# Shaping an antibody against a GIY-YIG domain

A glutamine near the end of the target's last helix sat where the two chains of the starting antibody met, with side chains from both resting against it. From there the site spread across a strand rich in leucine and valine to another helix. The target was a GIY-YIG domain-containing protein from candidate division MSBL1, and the binder was an antibody Fv, a pair of heavy-chain and light-chain variable domains.

Target sequence: MYYVYMLRLSDNSIYTGFTSDLEGRIKAHKSGRGSKYVKGRLPLKLVYVEKHKSRSEVMHRENQIKKWSKEKKEKLIQNQKPLKP

Starting antibody: VH: EVQLQESGPSLVKPSQTLSLTCSVTGDSSSQVYWSWIRKFPGNKLEYMGYIDIFSFSQYHPSLKSRISITRDTSKNQYYLQLNSVTTEDTATYYCASPNLQVWGAGTTVTVSS VL: DIVLTQSPATLSVTPGDSVSLSCRASQSVGTTLHWYQQKSHESPRLLIKYAKDLESGIPSRFSGSGSGTDFTLSINSVETEDFGMYFCQQSLSFFPTFGGGTKLEIK

Here is the predicted structure of the unmutated complex.
């Protein structure tokens, strides 16, 4: 099972990522062991999760979302997608 | 859809700890965090903090030394603990779903000797 | 913190009147401004999200406009069930903040 997730960061930016281990990845980000971008903008808030069955599906979805404007990402967060595929 | 209901004592003495429970029913499977908010006499609203699905909590800096937000996943319940209360903590307390979309009915707590 | 200032504090109207409620932010929030209604002894109810997007189930007499620092909630032809408190809320900052509210009451 793979996940697309979004974090709201301390500068109010939205970070999008994907992972096969959501809890482990969020812990890494929170402790500053994730990415330099997130480390420089702690604290973080998990605001969106989306499940995918394959790595190729989740990578495609992340690439789609990364092209979106902040406003479009905010609307996705506001509408709260189910965690289940 | 999701429903929320707050519960706890309506009267707490100064210097004691206020403890409240948020019970969540309905389909909460898409909800990634839960918030606590309070409304003072005079209608001022204050966001207190949240807890996410991995039990990570964040608190408003004004409350950071006194507040704890925890959860019990088996009961789908979320808890607010506010230590060392004063009469200024008299308020109606709410829990809410992500993005403050759905609020509980609220529970009024009076802090008085 | 981002301060939200609502005006007027109280608005007295007769059913059938059209009204506008103001919310001003101390700094730009873009469109991340939301409106709630709270009637006596009820929980807050989301009306408008993202300045202008009507929440599902909310009557079309409610509408929102604005961006940046100045926002307006409009009610076209107020009905008796519309009396109560109205709050704006910003979600740009990590911890959201609320306006002081506008009380809509019967004249």
């Amino acid at each position: 099972m793979y996940y697309v997730y979004m974090l709201r960061l301390s500068d109010n930016s939205i970070y999008t990522g994907f992972t096969s281990d959501l809890e482990g990845r969020i812990k890494a980000h929170k402790s500053g062991r994730g990415s330099k971008y997130v480390k420089g903008r702690l604290p973080l808030k998990l605001v969106y999760v989306e499940k995918h069955k394959s790595r190729s599906e989740v990578m495609h979805r992340e690439n789609q979302i990364k092209k979106w404007s902040k406003e479009k990402k905010e609307k996705l967060i506001q509408n709260q997608k189910p965690l289940k595929p | 859809e999701v429903q929320l209901q707050e519960s706890g004592p309506s009267l707490v003495k100064p210097s004691q700890t206020l403890s409240l429970t948020c019970s969540v029913t309905g389909d909460s499977s898409s909800q990634v965090y839960w918030s606590w908010i309070r409304k003072f006499p005079g209608n001022k609203l204050e966001y207190m903090g949240y807890i996410d699905i991995f039990s990570f909590s964040q608190y408003h800096p004004s409350l950071k030394s006194r507040i704890s937000i925890t959860r019990d996943t088996s009961k789908n319940q979320y808890y607010l603990q506010l230590n060392s209360v004063t009469t200024e903590d008299t308020a109606t307390y709410y829990c809410a779903s992500p993005n403050l979309q759905v609020w509980g009915a609220g529970t009024t707590v009076t802090v008085s000797s | 913190d981002i301060v939200l200032t609502q005006s007027p504090a109280t608005l007295s109207v007769t059913p059938g009147d059209s009204v506008s409620l103001s919310c001003r932010a101390s700094q730009s929030v873009g469109t991340t401004l939301h409106w709630y209604q709270q009637k006596s002894h009820e929980s807050p109810r989301l009306l408008i999200k993202y300045a202008k997007d009507l929440e599902s189930g909310i009557p079309s007499r409610f509408s929102g406009s604005g961006s940046g620092t100045d926002f307006t909630l409009s009610i076209n032809s107020v009905e008796t069930e519309d009396f109560g408190m109205y709050f704006c809320q910003q979600s740009l900052s990590f911890f959201p903040t609320f306006g002081g509210g506008t009380k809509l009451e019967i004249k």

Every structure and outcome here was computed, and no binding was measured. Numbering runs sequentially along each chain, without an antibody numbering scheme.

That glutamine was the target's Gln78. At the start, the heavy-chain CDR-H1 and CDR-H2 loops covered the target's strand around Leu46, with CDR-H2 also reaching the helix from Leu22 to Lys30. CDR-H3 and the light-chain CDR-L2 met the Gln78 helix, while CDR-L3 lay by target Asn12 and Pro43. A script chose the changes, and each trial was compared with the baseline, the best design up to that point.

## Trial 1: heavy-chain I53P and light-chain D53N

Heavy-chain Ile53 rested on target Leu46, and light-chain Asp53 formed a salt bridge with target Lys75. Adding I53P and D53N was predicted to make binding far weaker, so the baseline stayed.

The proline only grazed Leu46, and the neutral asparagine found no lasting partner. Proline also restricts the backbone, which may have suited CDR-H2 poorly, though the two losses could not be separated.

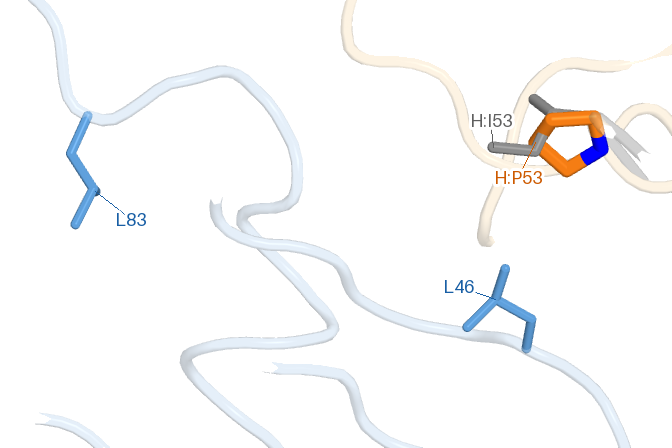
Heavy-chain I53P beside target Leu46 and Leu83, with the old side chain in gray, the new one in orange and target residues in blue. Here and below, any dashes link polar atoms that lie close in one sampled model; the text goes by what most predictions agree on, which may be fewer bonds.

## Trial 2: heavy-chain S30N and light-chain S93G

Both serines were peripheral, heavy-chain Ser30 brushing target Gln80 and light-chain Ser93 brushing target Asn12. With S30N and S93G under evaluation, the antibody came out a tighter predicted binder and became the baseline.

The new residues made only faint contact: Asn30 with target Gln80 and Pro82, Gly93 with target Arg8 and Asn12. However, neighboring light-chain Leu92 now settled against Asn12. Glycine may have let CDR-L3 relax toward the target, but the contacts offered little further explanation.

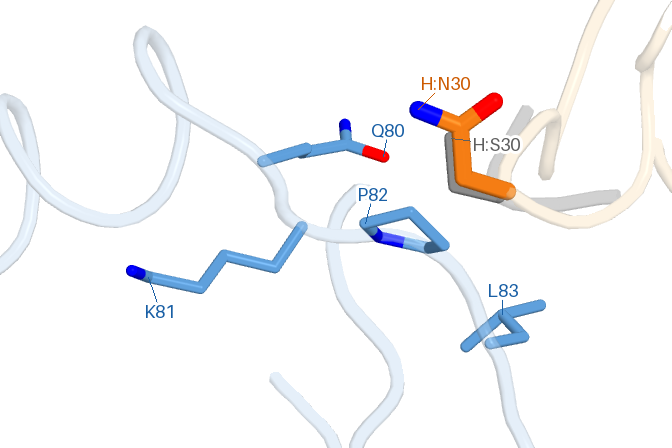
Heavy-chain S30N near target Gln80, Lys81, Pro82 and Leu83.

## Trial 3: heavy-chain N30T and Q58Y

Heavy-chain Asn30 lay lightly against target Gln80 and Pro82, while heavy-chain Gln58 skimmed target Lys30, Pro43 and Leu44. Swapping in N30T and Q58Y left a much weaker binder in the prediction, and neither was kept.

Thr30 leaned on Pro82. Tyr58 lay against Pro43 and Leu44 and hydrogen-bonded to the Leu44 backbone. These looked like gains, so the contacts did not explain the decline.

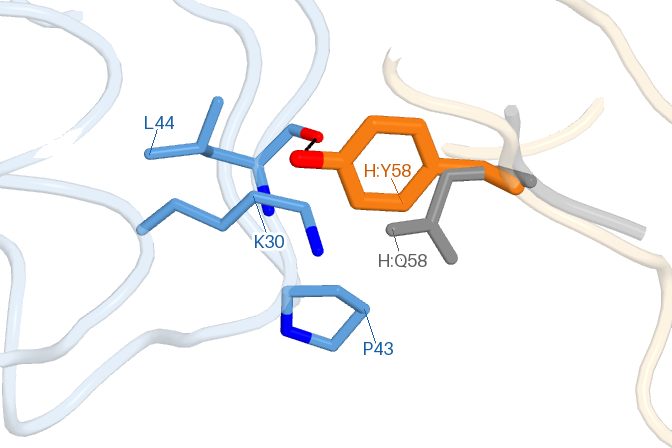
Heavy-chain Q58Y with target Lys30, Pro43 and Leu44.

## Trial 4: heavy-chain V32S and N99Q

Heavy-chain Val32 sat against target Val47 and Val49. Heavy-chain Asn99 hydrogen-bonded to the backbone of target Ile77 and touched Gln78. Together, V32S and N99Q were expected to weaken binding greatly, and the baseline held.

Ser32 traded the nonpolar contacts for a hydrogen bond to the Val47 backbone. The longer Gln99 touched Ile77 and Gln78, but its hydrogen bond moved to Gln78. Light-chain Phe94 also lost contact with target Leu9. A small polar serine was plausibly poor cover for the valines, although either change could have contributed.

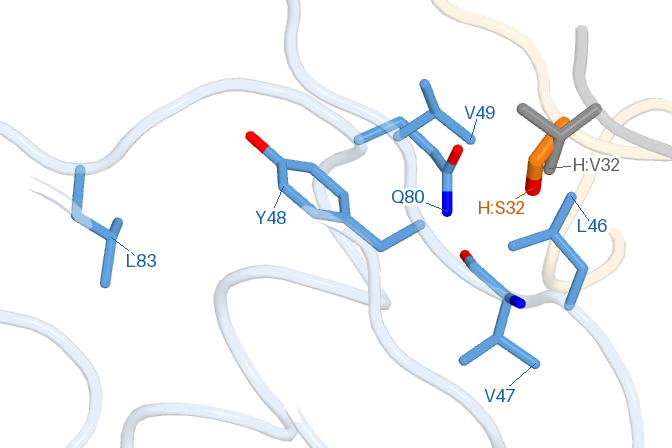
Heavy-chain V32S beside the target stretch from Leu46 to Val49.

## Trial 5: light-chain S91G and L92N

Light-chain Ser91 grazed target Arg8 and Gln78. Next to it, Leu92 touched target Asn12 and made a backbone hydrogen bond with Arg8. The variant carrying S91G and L92N was modelled as binding more tightly than the baseline, and replaced it.

Gly91 kept only a faint contact with Arg8, while Asn92 hydrogen-bonded to Asn12 through both backbone and side chain. An amide probably suited this polar neighbor better than leucine, and the glycine may have helped the loop adjust.

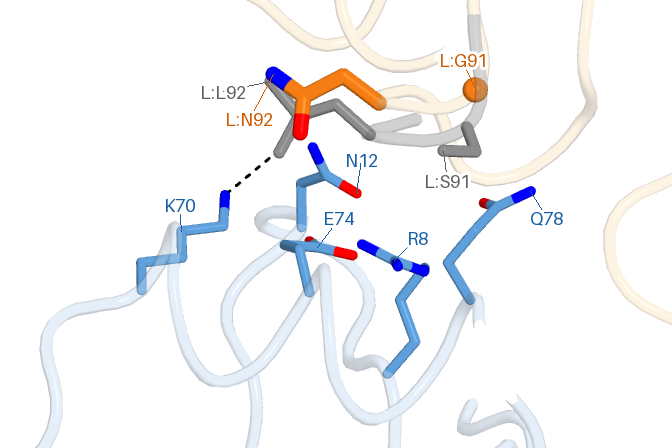
Light-chain L92N and S91G among target Arg8, Asn12, Lys70, Glu74 and Gln78.

## Trial 6: heavy-chain S29Q, F54Y and F56K, and light-chain N92G

Heavy-chain Phe54 covered target Leu22, Glu23 and Leu46, and heavy-chain Phe56 lay along target Ile26, Lys27 and Lys30. Heavy-chain Ser29 brushed target Leu83, and light-chain Asn92 hydrogen-bonded to target Asn12. Swapping in S29Q, F54Y, F56K and N92G produced a far weaker predicted binder, which was discarded.

Tyr54 lost Leu46, Lys56 kept only a glancing contact with Lys30, and Gln29 had no stable partner. Gly92 retained just the backbone bond to Asn12. F56K was a reasonable suspect, since it removed a ring from Ile26 and put a positive charge near target lysines.

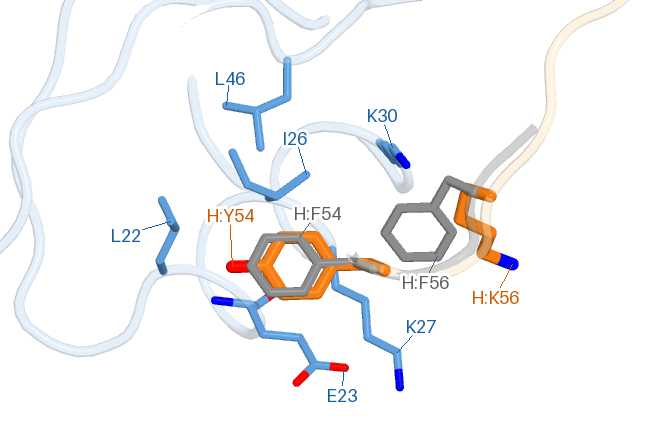
Heavy-chain F54Y and F56K with target Leu22, Glu23, Ile26, Lys27, Lys30 and Leu46.

## Trial 7: heavy-chain V32M and light-chain T32N

Heavy-chain Val32 still rested on target Val47 and Val49, whereas light-chain Thr32 had no consistent contact. Adding V32M and T32N was predicted to make binding weaker, so both were dropped.

Met32 reached target Leu46 and kept Val49 but gave up Val47. Asn32 hydrogen-bonded to target Glu74, and light-chain Phe94 gained a backbone bond to target Lys45. As with serine earlier, the snug fit against Val47 was gone, suggesting that valine's compact, branched shape mattered.

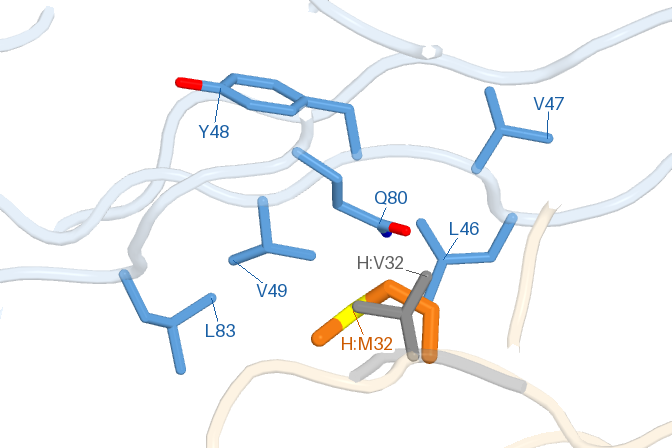
Heavy-chain V32M next to target Leu46, Val47, Tyr48 and Val49.

## Trial 8: heavy-chain N30H, D52W and P98T, and light-chain D53I

In this baseline, heavy-chain Asn30 hydrogen-bonded to the backbone of target Gln80 and touched Lys81 and Pro82. Heavy-chain Asp52 and Pro98 grazed target Leu46 and Gln80 respectively, and light-chain Asp53 paired with target Lys75. The design combining N30H, D52W, P98T and D53I was a far looser binder by prediction and went no further.

His30 and Thr98 held no steady contacts, and light-chain Ile53 touched Lys75 without the charge pairing. Trp52 spread over target Ile26, Leu44, Lys45 and Leu46, but heavy-chain Ile53 came off Leu46. The bulky ring may have displaced its neighbor, one of several possible costs.

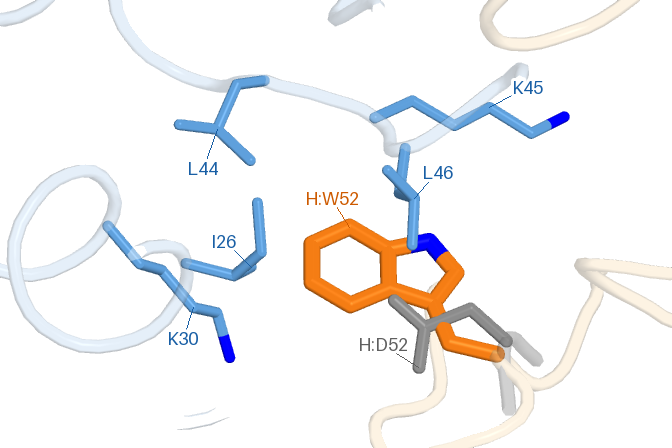
Heavy-chain D52W with target Ile26, Lys30, Leu44, Lys45 and Leu46.

## Trial 9: heavy-chain N99E and Q101M, and light-chain Y50R and F94I

Heavy-chain Asn99 bonded to the target's Ile77 backbone and touched Gln78, which heavy-chain Gln101 only brushed. Light-chain Tyr50 lay on target Glu74 and Gln78, hydrogen-bonding to the Glu74 backbone. Light-chain Phe94 nestled among target Arg8, Leu9, Pro43, Leu44 and Lys45. Swapping in N99E, Q101M, Y50R and F94I gave a stronger predicted binder, and all four entered the baseline.

Glu99 formed a salt bridge with Arg8 and touched Ile77 and Gln78, though it sat near the like-charged Glu74. Met101 pressed on Gln78. Arg50 ran along Glu74, Lys75 and Gln78, hydrogen-bonding to the last. Ile94 kept the phenylalanine's partners and added a backbone bond to Lys45, while light-chain Gly91 gained one to Arg8.

Better engagement of Arg8 and Gln78 may explain the gain, although no change was isolated. It came despite the loss of light-chain Asp53's salt bridge to Lys75.

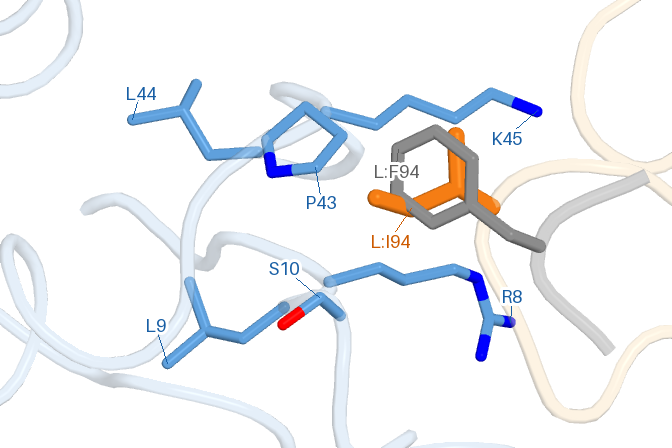
Light-chain F94I among target Arg8, Leu9, Ser10, Pro43, Leu44 and Lys45.

## Trial 10: heavy-chain V32M and F54R, and light-chain G91Y and N92D

Heavy-chain Val32 now touched target Leu46, Val47 and Val49, and heavy-chain Phe54 covered target Leu22, Glu23 and Leu46. Light-chain Gly91 made its backbone bond to target Arg8, while Asn92 beside it touched target Asn12 and hydrogen-bonded to Lys70. Adding V32M, F54R, G91Y and N92D was expected to make binding much weaker, and the baseline stood.

No reliable pose emerged, so new contacts could not be read. Arginine over a leucine patch, or a large ring in place of glycine, could each have disrupted the fit.

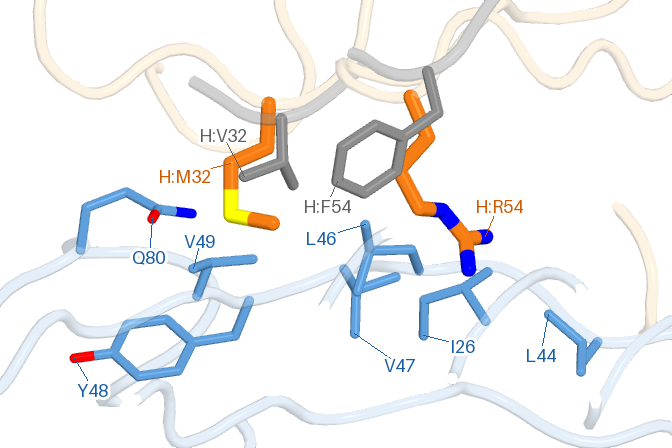
Heavy-chain F54R and V32M, laid onto the earlier design's pose, near target Ile26, Leu44, Leu46, Val47 and Val49.

## Trial 11: light-chain G91S and N92T

Light-chain Gly91 again began with its bond to target Arg8, and Asn92 with its contacts to target Asn12 and Lys70. With G91S and N92T, the antibody was modelled as about as tight a binder as the baseline, which was retained.

Both new residues made backbone bonds to Arg8, and Thr92 touched Asn12 without the Lys70 bond. Heavy-chain Tyr47 gained a hydrogen bond to target Lys45, while light-chain Lys49 traded its bond to target Asn79 for contact with Gln78. Small polar residues appeared acceptable here, perhaps because the backbone did much of the work.

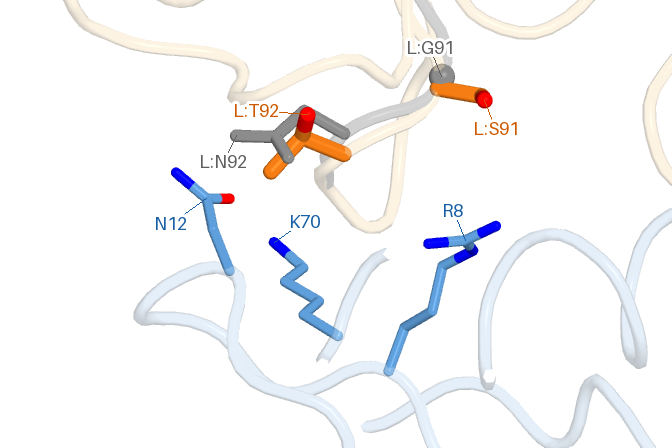
Light-chain N92T and G91S with target Arg8, Asn12 and Lys70.

## Trial 12: light-chain R50Y and G93S

Light-chain Arg50 lay along target Glu74, Lys75 and Gln78, and light-chain Gly93 skimmed target Arg8 and Asn12. Swapping in R50Y and G93S, both starting residues, left predicted binding about equally good, and the baseline was unchanged.

Tyr50 covered the same stretch, kept the Gln78 hydrogen bond and bonded to the Glu74 backbone. Ser93 remained marginal. Light-chain Asp53 recovered its salt bridge to Lys75, while light-chain Thr32 left Glu74. Unless the two changes cancelled out, neither Arg50 nor Gly93 was essential by this stage.

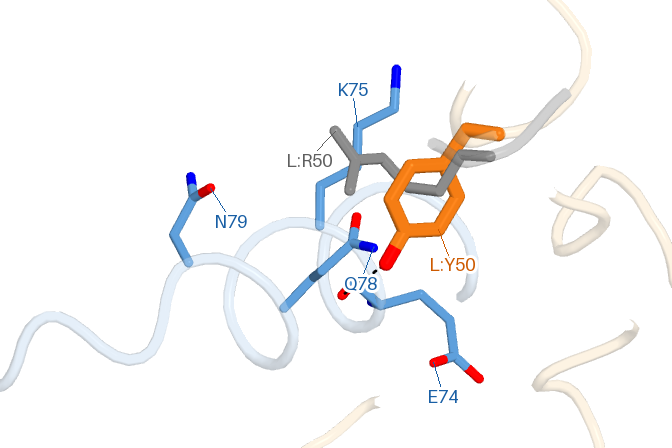
Light-chain R50Y against target Glu74, Lys75, Gln78 and Asn79.

## Trial 13: light-chain G91W and I94R

Light-chain Gly91 bonded to target Arg8, and light-chain Ile94 sat among target Arg8, Leu9, Pro43, Leu44 and Lys45. Introducing G91W and I94R was predicted to weaken binding sharply, so neither was carried forward.

The model could not place this variant with confidence. Tryptophan may have been too large where glycine and serine had fitted, and arginine would have brought positive charge into a partly nonpolar niche flanked by Arg8 and Lys45.

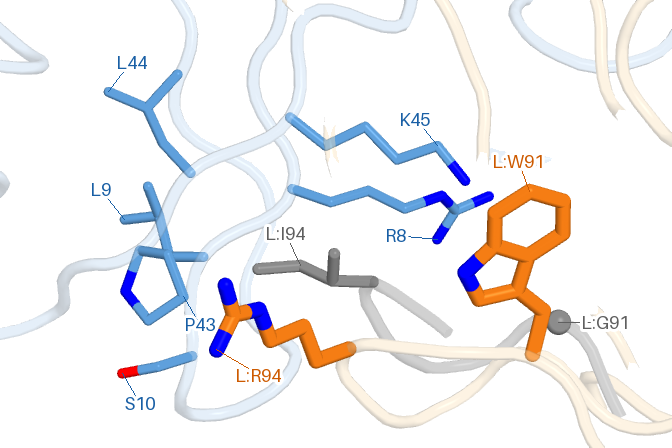
Light-chain I94R and G91W, laid onto the earlier design's pose, near target Arg8, Leu9, Pro43, Leu44 and Lys45.

## Trial 14: light-chain T31H and K49Y

Light-chain Thr31 touched target Glu71, and light-chain Lys49, a framework residue, hydrogen-bonded to target Asn79. The variant with T31H and K49Y was a looser predicted binder than the baseline and was set aside.

His31 found no regular partner, and Tyr49 leaned on target Gln78 instead of Asn79. Light-chain Arg50 gained a salt bridge to Glu71 but lost its bond to Gln78, and light-chain Gly91 lost its bond to target Arg8. The rings may have shifted their neighbors, costing more than the new contacts returned.

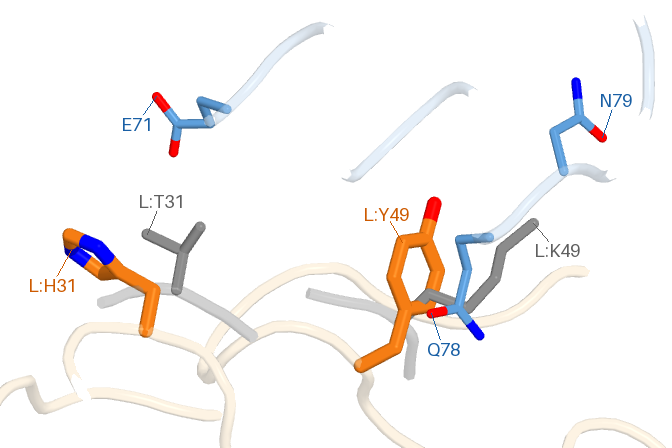
Light-chain K49Y and T31H with target Glu71, Gln78 and Asn79.

## Trial 15: heavy-chain D52N and F56L

Heavy-chain Asp52 grazed target Leu46, while heavy-chain Phe56 lay along target Ile26, Lys27 and Lys30. Swapping in D52N and F56L left the antibody a far weaker binder in the model, and the baseline remained.

Asn52 lost steady contact, and Leu56 only brushed the two lysines. The whole pose shifted, breaking heavy-chain Gln58's bond to the target's Leu44 backbone and heavy-chain Glu99's contact with Gln78. Like lysine before it, leucine failed to cover Ile26, suggesting a need for the broad ring. Asp52 may also have supported the loop.

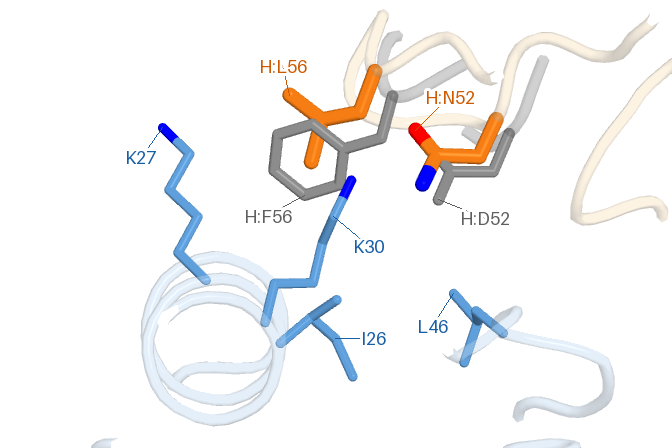
Heavy-chain F56L and D52N near target Ile26, Lys27, Lys30 and Leu46.

## The resulting antibody

The best design came from trial 9. It carried heavy-chain S30N, N99E and Q101M with light-chain Y50R, S91G, L92N, S93G and F94I. Its interface was confidently modelled, and its predicted binding was far stronger than that of the starting antibody.

Final sequence: VH: EVQLQESGPSLVKPSQTLSLTCSVTGDSSNQVYWSWIRKFPGNKLEYMGYIDIFSFSQYHPSLKSRISITRDTSKNQYYLQLNSVTTEDTATYYCASPELMVWGAGTTVTVSS VL: DIVLTQSPATLSVTPGDSVSLSCRASQSVGTTLHWYQQKSHESPRLLIKRAKDLESGIPSRFSGSGSGTDFTLSINSVETEDFGMYFCQQGNGIFPTFGGGTKLEIK

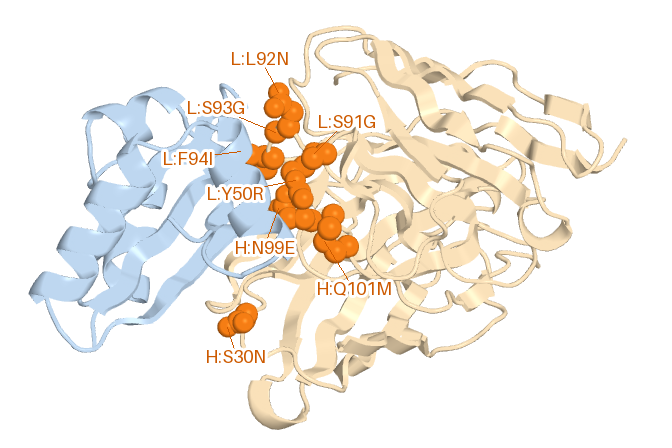
The whole final complex, with the target in pale blue, the binder in pale orange and side chains that differ from the start as orange spheres.

## What this target wants

Since changes always came in groups, these preferences are inferences. The predictions favored nonpolar cover for the target's Leu22, Ile26, Leu46, Val47 and Val49, supplied by heavy-chain Val32, Ile53, Phe54 and Phe56. Heavy-chain Tyr33 and Tyr50, never varied, added packing and hydrogen bonds at target Leu44 and Lys45.

Around target Gln78, they favored heavy-chain Glu99, whose acid reached target Arg8, together with heavy-chain Met101. Light-chain position 50 accepted arginine or tyrosine, both able to lie along the helix and donate a hydrogen bond. In light-chain CDR-L3, the favored pattern was glycine or serine at 91 and 93, asparagine or threonine at 92, and a nonpolar residue such as isoleucine at 94.

The predictions disfavored designs that replaced the heavy-chain phenylalanines or Val32, put large rings at heavy-chain 52 or light-chain 91, or brought positive charge to heavy-chain 54 or 56 or light-chain 94. New hydrogen bonds and salt bridges did not reliably improve predicted binding, and every improved design had left the heavy-chain nonpolar residues at 32, 53, 54 and 56 in place.